User: What surface does this nanobody cover on its target, a putative Se/S carrier protein-like domain-containing protein from Bacillota?
Target: MNSKEKNLFVTFYTTAEAMAIEQSCSDNNIEGKLVPVPRVLSAGCGVAWKGRPEDIDITTQILKDDDIEWEEITIL
Starting nanobody: QVQLQESGGGLVQPGGSLRLSCAASGSTDNILIIGWYRQVPGKERELVATISNEGKTEFADSARGRFTISRGNAKNTVYLQMNNLKPEDTAVYYCWSFGKDDDGNQTWGQGTQVTVSS

Structure prediction before any mutation:
């Protein structure tokens, strides 16, 4: 079985939401960056947050705490 | 890489109009979204308006109905037409692009000052 590095992806309805998660994660020292949405996921606004899989719970909490609406959150 | 050059900022009276331009150069085929953010000193930058390569637009509530965004066909130039300007529109306006570049997806211009004098 090949070991393959996975990533956390969050997709958004608007670029304003995508930029907000980037700022919130930076403020909380959560590693990641904005990337074009992977083709396997829904397009949304075309921008996704790419982070570490182990950060899914804290990222979800940040989204809720900062009232950032998101489209999809998944690990690929 | 993409480079962004803004122009069109200046001093205007309330109720006036300005047109900002942003010229993109370099790897412009990689651009997916381009537009404008603004920053008032002491505050975080905020979205003003964006347009995708498919023509989909997004506006901040404060801009909706007063500002329009458009793109020139022959050059990767984006225009922000700002009408009925108010003192609260005073800010540095940054051109911003988001693209497919694996080494850096976001590019910011140097900013252009817009001042609406009451």
């Amino acid at each position: 079985m090949n070991s393959k590095e996975k990533n956390l992806f969050v997709t958004f309805y608007t670029t304003a939401e995508a930029m907000a998660i980037e700022q919130s994660c930076s403020d909380n020292n959560i590693e990641g960056k904005l990337v074009p949405v992977p083709r396997v996921l829904s397009a949304g606004c075309g921008v996704a947050w790419k982070g570490r899989p182990e950060d899914i719970d804290i990222t979800t909490q940040i989204l809720k705490d900062d009232d950032i609406e998101w489209e999809e959150i998944t690990i690929l | 890489q993409v480079q962004l050059q803004e122009s069109g900022g200046g001093l205007v009276q309330p109720g006036g109009s300005l047109r900002l331009s942003c010229a993109a150069s370099g790897s412009t085929d990689n651009i997916l979204i381009i537009g404008w953010y603004r920053q008032v000193p002491g505050k975080e930058r905020e979205l003003v308006a964006t347009i995708s390569n498919e023509g989909k637009t997004e506006f901040a509530d404060s801009a909706r109905g007063r500002f329009t965004i458009s793109r020139g066909n022959a050059k990767n130039t984006v225009y922000l037409q700002m009408n009925n300007l108010k003192p609260e529109d005073t800010a540095v306006y940054y051109c911003w692009s988001f693209g497919k570049d694996d080494d850096g997806n976001q590019t910011w211009g140097q900013g252009t000052q817009v001042t609406v004098s009451s």

Advisor: It covers one face of a helix, the neighbouring strands and nearby loops, using framework residues as well as its CDR loops. All structures and changes in binding here come from computation, not experiment. Numbering is sequential along each chain rather than by an antibody scheme.

User: Take the nanobody's Thr28 to Val, Phe98 to Leu and Asn105 to Ile. What happens?

Advisor: This mutant scores below the starting design, which remains the running best. In CDR3, Phe98 lies against the target's Leu34, Val35, Pro36 and Val47, whereas Leu reaches only Leu34. Val28 and Ile105 make no lasting contact. The binder shifts, gaining some CDR1 packing but losing framework contacts with the target's Ala16 and Met19.

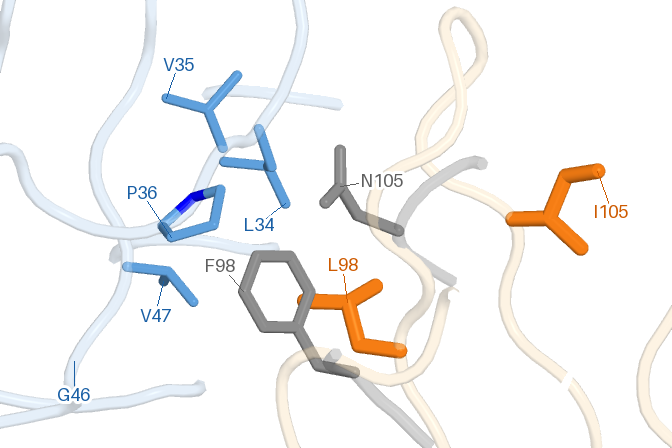
Phe98 to Leu and Asn105 to Ile near target Leu34 to Pro36 and Val47, with old side chains gray, new ones orange and target residues blue. Here and below, any dashes link polar atoms that lie close in one sampled model; the discussion ignores those that don't recur across predictions.

User: And Asp102 to Phe?

Advisor: The score is essentially unchanged, so the starting design stays. Asp102 in CDR3 only grazes the target's Lys33, and the ring finds no steady partner.

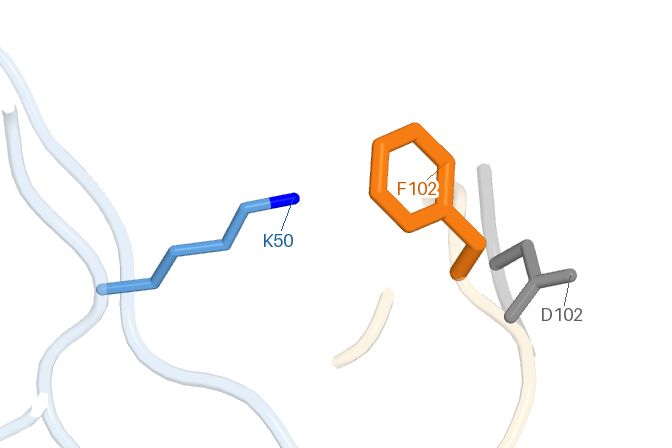
Asp102 to Phe, with target Lys50.

User: What about Thr50 to Gln, Trp96 to Phe and Phe98 to Lys?

Advisor: By the model, this mutant is far less likely to bind, and it is dropped. It cannot be placed reliably. Trp96 normally covers the target's Thr15 and Met19, while Thr50 skims Thr15. A smaller ring there and a charge at the hydrophobic site of Phe98 could both hurt.

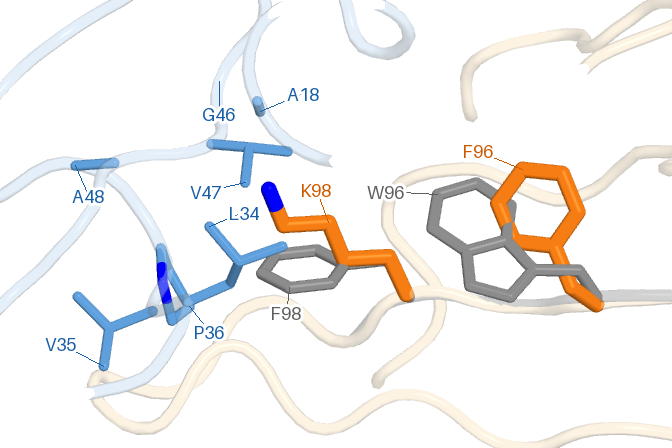
Phe98 to Lys and Trp96 to Phe, laid onto the earlier pose, near target Ala18, Leu34 to Pro36 and Val47.

User: Lys56 to Arg, Gly99 to Ser and Lys100 to Ser?

Advisor: Together they are predicted to stabilize the complex, and this mutant becomes the running best. Before and after, CDR2 position 56 brushes the target's Gly44, and CDR3 positions 99 and 100 brush its Pro36. The contacts do not explain the gain.

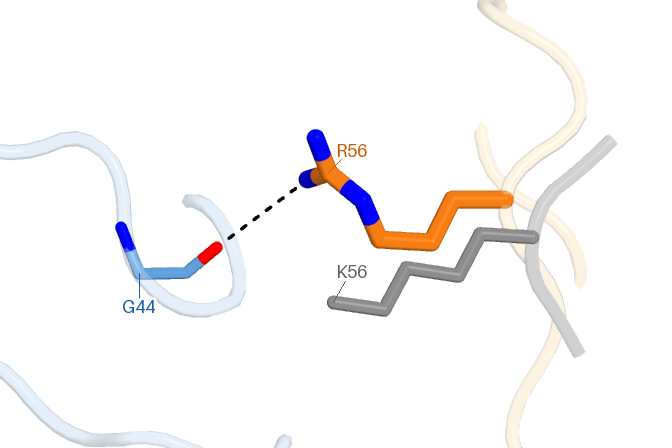
Lys56 to Arg, with target Gly44.

User: From there, Phe98 to Leu, Ser100 to Tyr and Asn105 to Tyr?

Advisor: The mutant scores far below the running best and is set aside. No dependable binding geometry emerges. It gives up the ring against the target's Leu34 to Pro36 and adds bulk at two positions that only skirted that strand, so the cause is ambiguous.

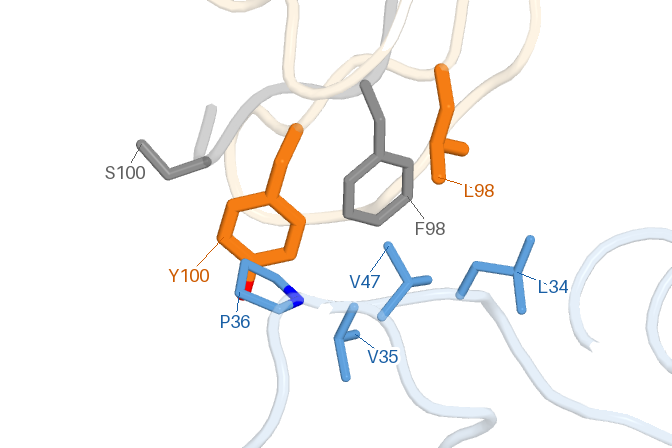
Phe98 to Leu and Ser100 to Tyr, with target Leu34, Val35, Pro36 and Val47.

User: How about Ile33 to Met, Glu58 to Trp and Trp96 to Leu?

Advisor: These are predicted to destabilize the complex greatly, and none is kept. The binder's position becomes uncertain. Glu58 in CDR2 rests against the target's Thr14 and Thr15, hydrogen-bonding to Thr15 and to the backbone of Thr15 and Ala16. Trp cannot mimic that carboxylate, though losing the ring of Trp96 may matter too.

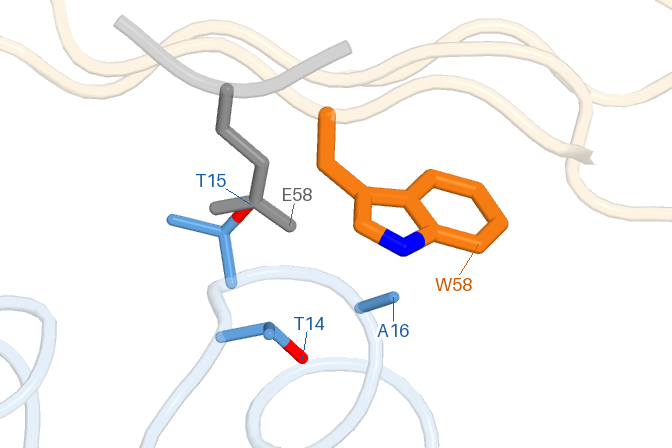
Glu58 to Trp, with target Thr14, Thr15 and Ala16.

User: Leu32 to Met, Ile33 to Met and Arg56 to Tyr?

Advisor: The model rates this mutant less likely to bind, so the running best stands. In CDR1, Met32 keeps the target's Pro36 and adds Gly46, while Met33 presses on Val47. However, Tyr56 loses the light touch on the target's Gly44, and the binder's Glu44 nears the target's Asp27, a possible repulsion.

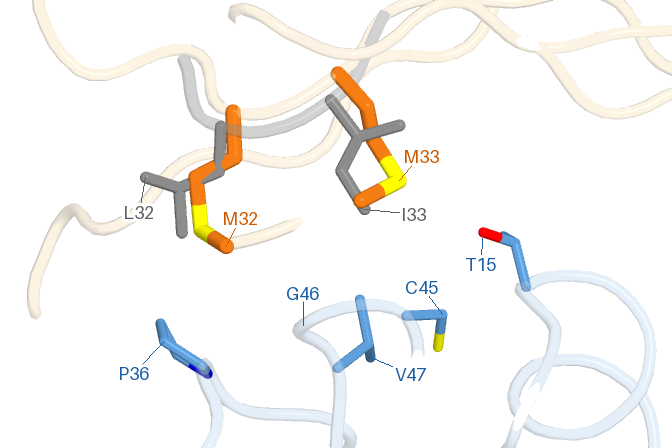
Ile33 to Met and Leu32 to Met, with target Thr15, Pro36, Cys45, Gly46 and Val47.

User: What do Glu58 to Ser, Asn105 to Val and Gln106 to Asn do?

Advisor: They score far below the running best and are discarded. The model finds no convincing placement. Gln106 in CDR3 ordinarily lies on the target's Met19 and hydrogen-bonds to its Glu22. Asn106 and Ser58 are both shorter than the originals and may fall short of their partners.

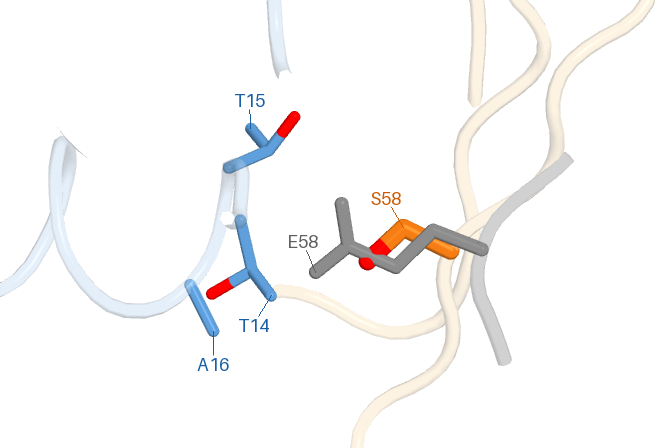
Glu58 to Ser, with target Thr14, Thr15 and Ala16.

User: And Glu58 to Tyr, Ser99 to Lys and Gln106 to Leu?

Advisor: Binding is much less likely by the model, and the running best is retained. There is no trustworthy pose to inspect. Tyr lacks the carboxylate that meets the target's Thr15 and Ala16, and Leu cannot hydrogen-bond to its Glu22. Every replacement of Glu58 so far has fared badly, though always alongside other substitutions.

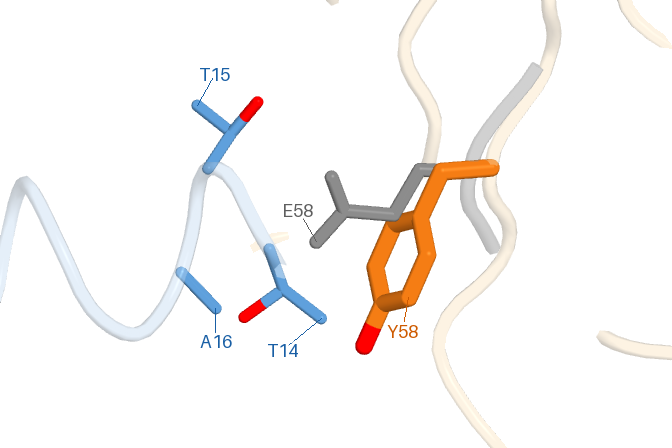
Glu58 to Tyr, laid onto the earlier pose, with target Thr14, Thr15 and Ala16.

User: Ile33 to Leu, Arg56 to Leu and Ser99 to Glu?

Advisor: This set is predicted to destabilize the complex and is not carried forward. Positions 33 and 99 keep their faint contacts, and the binder's Asp103 and Gly104 gain backbone hydrogen bonds to the target's Lys33. Leu56 loses the target's Gly44, and the binder's Glu44 again approaches the target's Asp27, which may offset those gains.

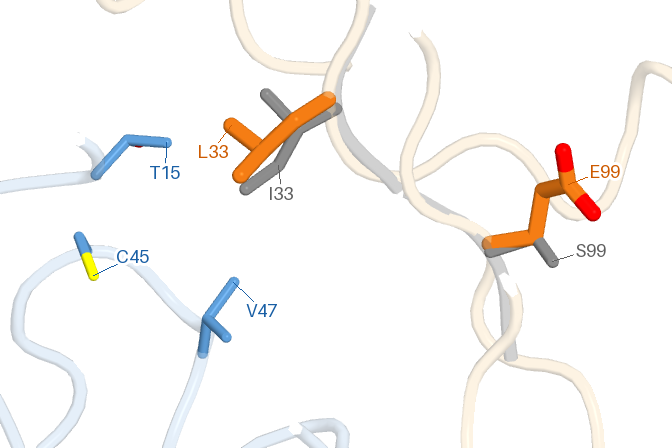
Ile33 to Leu and Ser99 to Glu, with target Thr15, Cys45 and Val47.

User: Ser99 to Pro, Ser100 to Gly and Gln106 to Glu?

Advisor: The mutant scores below the running best, which is kept. Positions 99 and 100 still graze the target's Pro36, and the binder's Asp102 gains contact with its Val35. Glu106, however, loses the packing on the target's Met19 and trades the hydrogen bond to Glu22 for a like-charge approach, a plausible cause.

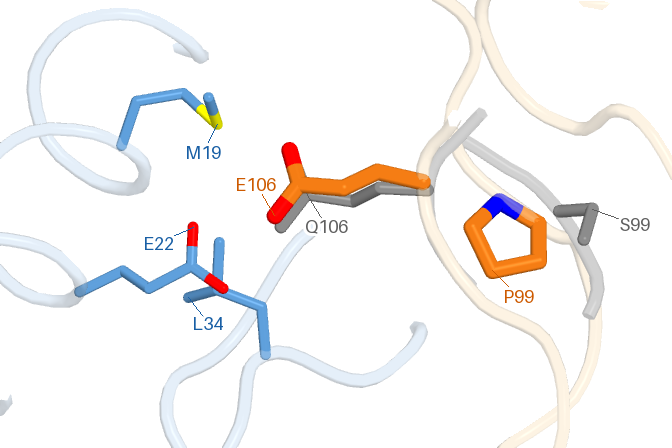
Gln106 to Glu and Ser99 to Pro, with target Met19, Glu22 and Leu34.

User: What about Phe98 to Leu alone?

Advisor: It is predicted to destabilize the complex severely, so Phe stays. The model can no longer settle on a pose. Leu is hydrophobic too, so the target's patch of Leu34, Val35, Pro36 and Val47 probably needs the breadth of a ring.

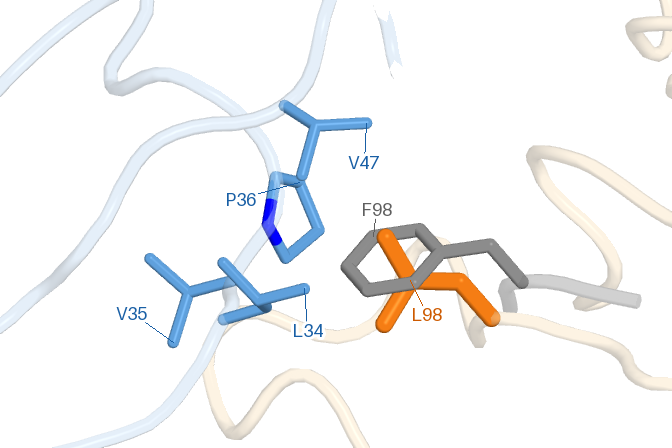
Phe98 to Leu, with target Leu34, Val35, Pro36 and Val47.

User: And Phe98 to Leu with Ser100 to Phe and Asn105 to Lys?

Advisor: This mutant also falls far below the running best in score and is dropped. Its placement is unreliable. Leu98 alone suffices for that, and a ring at position 100, beside the target's Pro36, does not compensate.

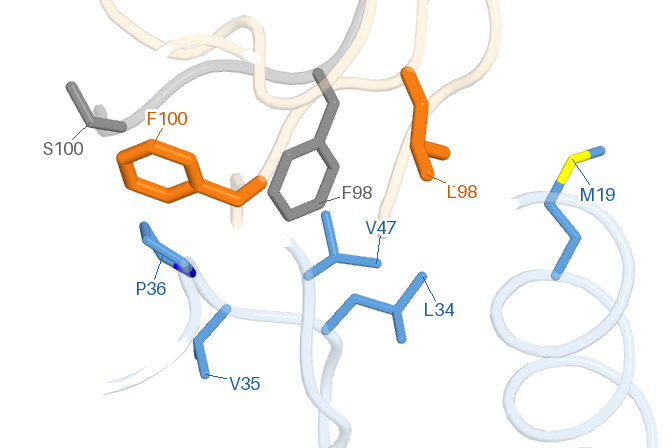
Phe98 to Leu and Ser100 to Phe, with target Met19, Leu34, Val35, Pro36 and Val47.

User: Phe98 to Ala?

Advisor: By the model it is far less likely to bind, and Phe is retained. No clear pose forms. A methyl group would leave the target's hydrophobic patch largely uncovered.

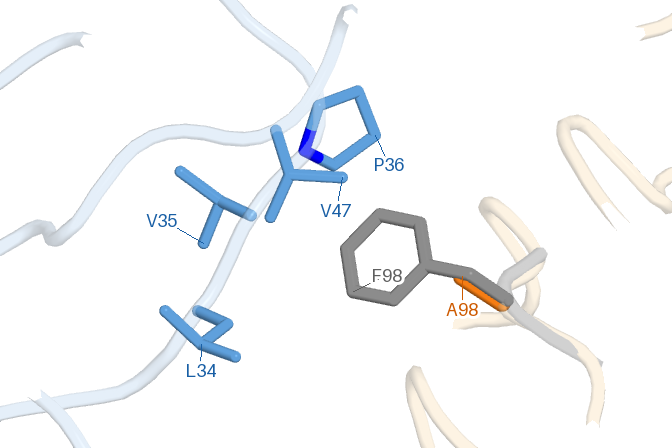
Phe98 to Ala, laid onto the earlier pose, with target Leu34, Val35, Pro36 and Val47.

User: Ile33 to Phe, Glu54 to Asp and Asn105 to Thr?

Advisor: This mutant scores above the running best and replaces it. Phe33 sits against the target's Thr15, Cys45, Gly46 and Val47, where Ile made only light contact, although the binder's Leu47 loses Thr15. Neither Asp54 nor Thr105 touches the target steadily. Elsewhere in CDR3, Asp103 meets the target's Val35 and forms a salt bridge with Lys50, while Gly104 makes a backbone hydrogen bond to Lys33.

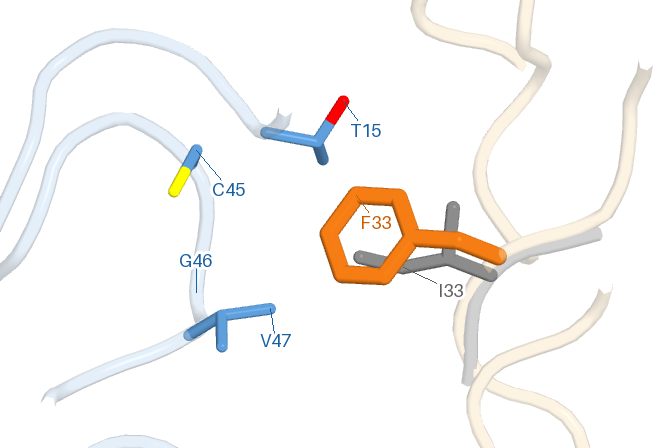
Ile33 to Phe, with target Thr15, Cys45, Gly46 and Val47.

User: And Phe33 to Ile, on that design?

Advisor: The reversal is predicted to stabilize the complex, making this mutant the running best. Ile33 only brushes the target's Thr15, Cys45 and Val47, but the binder's Leu47 regains Thr15. The ring's extra packing is evidently no advantage. The previous gain therefore seems to come from Asp54, Thr105 or both, perhaps through the shape of CDR3.

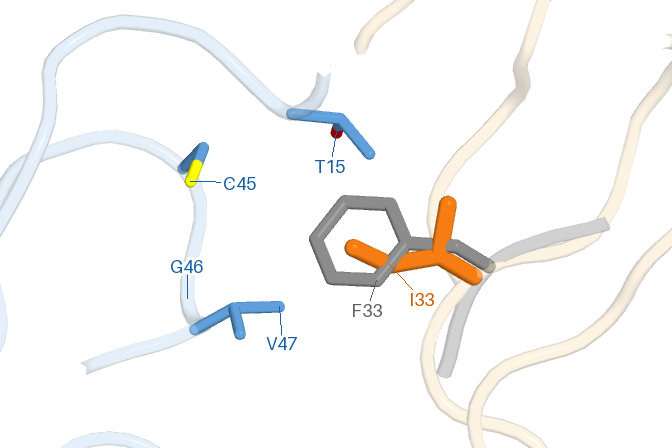
Phe33 to Ile, with target Thr15, Cys45, Gly46 and Val47.

User: Which design is best overall?

Advisor: That last mutant, which scores far above the start and has a confidently modelled interface. It carries Glu54 to Asp, Lys56 to Arg, Gly99 to Ser, Lys100 to Ser and Asn105 to Thr.
Final nanobody: QVQLQESGGGLVQPGGSLRLSCAASGSTDNILIIGWYRQVPGKERELVATISNDGRTEFADSARGRFTISRGNAKNTVYLQMNNLKPEDTAVYYCWSFSSDDDGTQTWGQGTQVTVSS

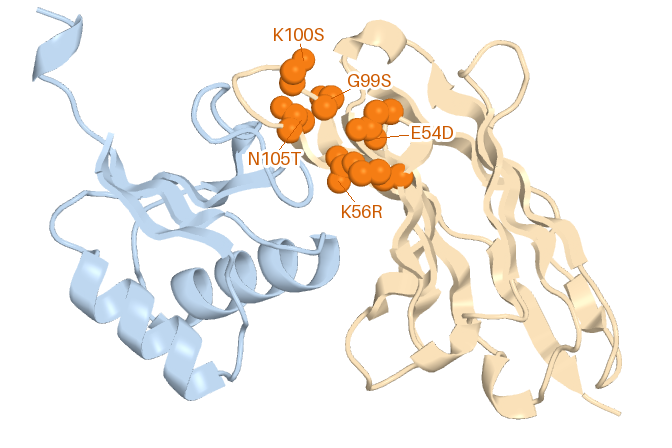
The whole final complex, with the target pale blue, the binder pale orange and side chains that differ from the start as orange spheres.

User: So what does this target want from a binder?

Advisor: Most clearly, the predictions favor a broad ring at binder position 98, with Phe covering the target's Leu34, Val35, Pro36 and Val47. Along the helix, they favor hydrophobic cover from the binder's Tyr37, Leu47, Trp96 and Trp108 over the target's Thr15, Ala16 and Met19. They also favor a carboxylate at binder position 58, facing the target's Thr15 and Ala16 backbone, and a neutral Gln106 facing its Glu22, though neither is tested alone.

At the rim, the favored design has Arg56 hydrogen-bonding to the target's Gly44 backbone, Asp103 pairing with its Lys50, and the backbone of residues 102 to 104 bonding to its Lys33.

The predictions argue against shrinking Phe98, replacing Ile33 with a ring and, more tentatively, disturbing Glu58 or Trp96 or bringing acids near the target's Glu22 and Asp27.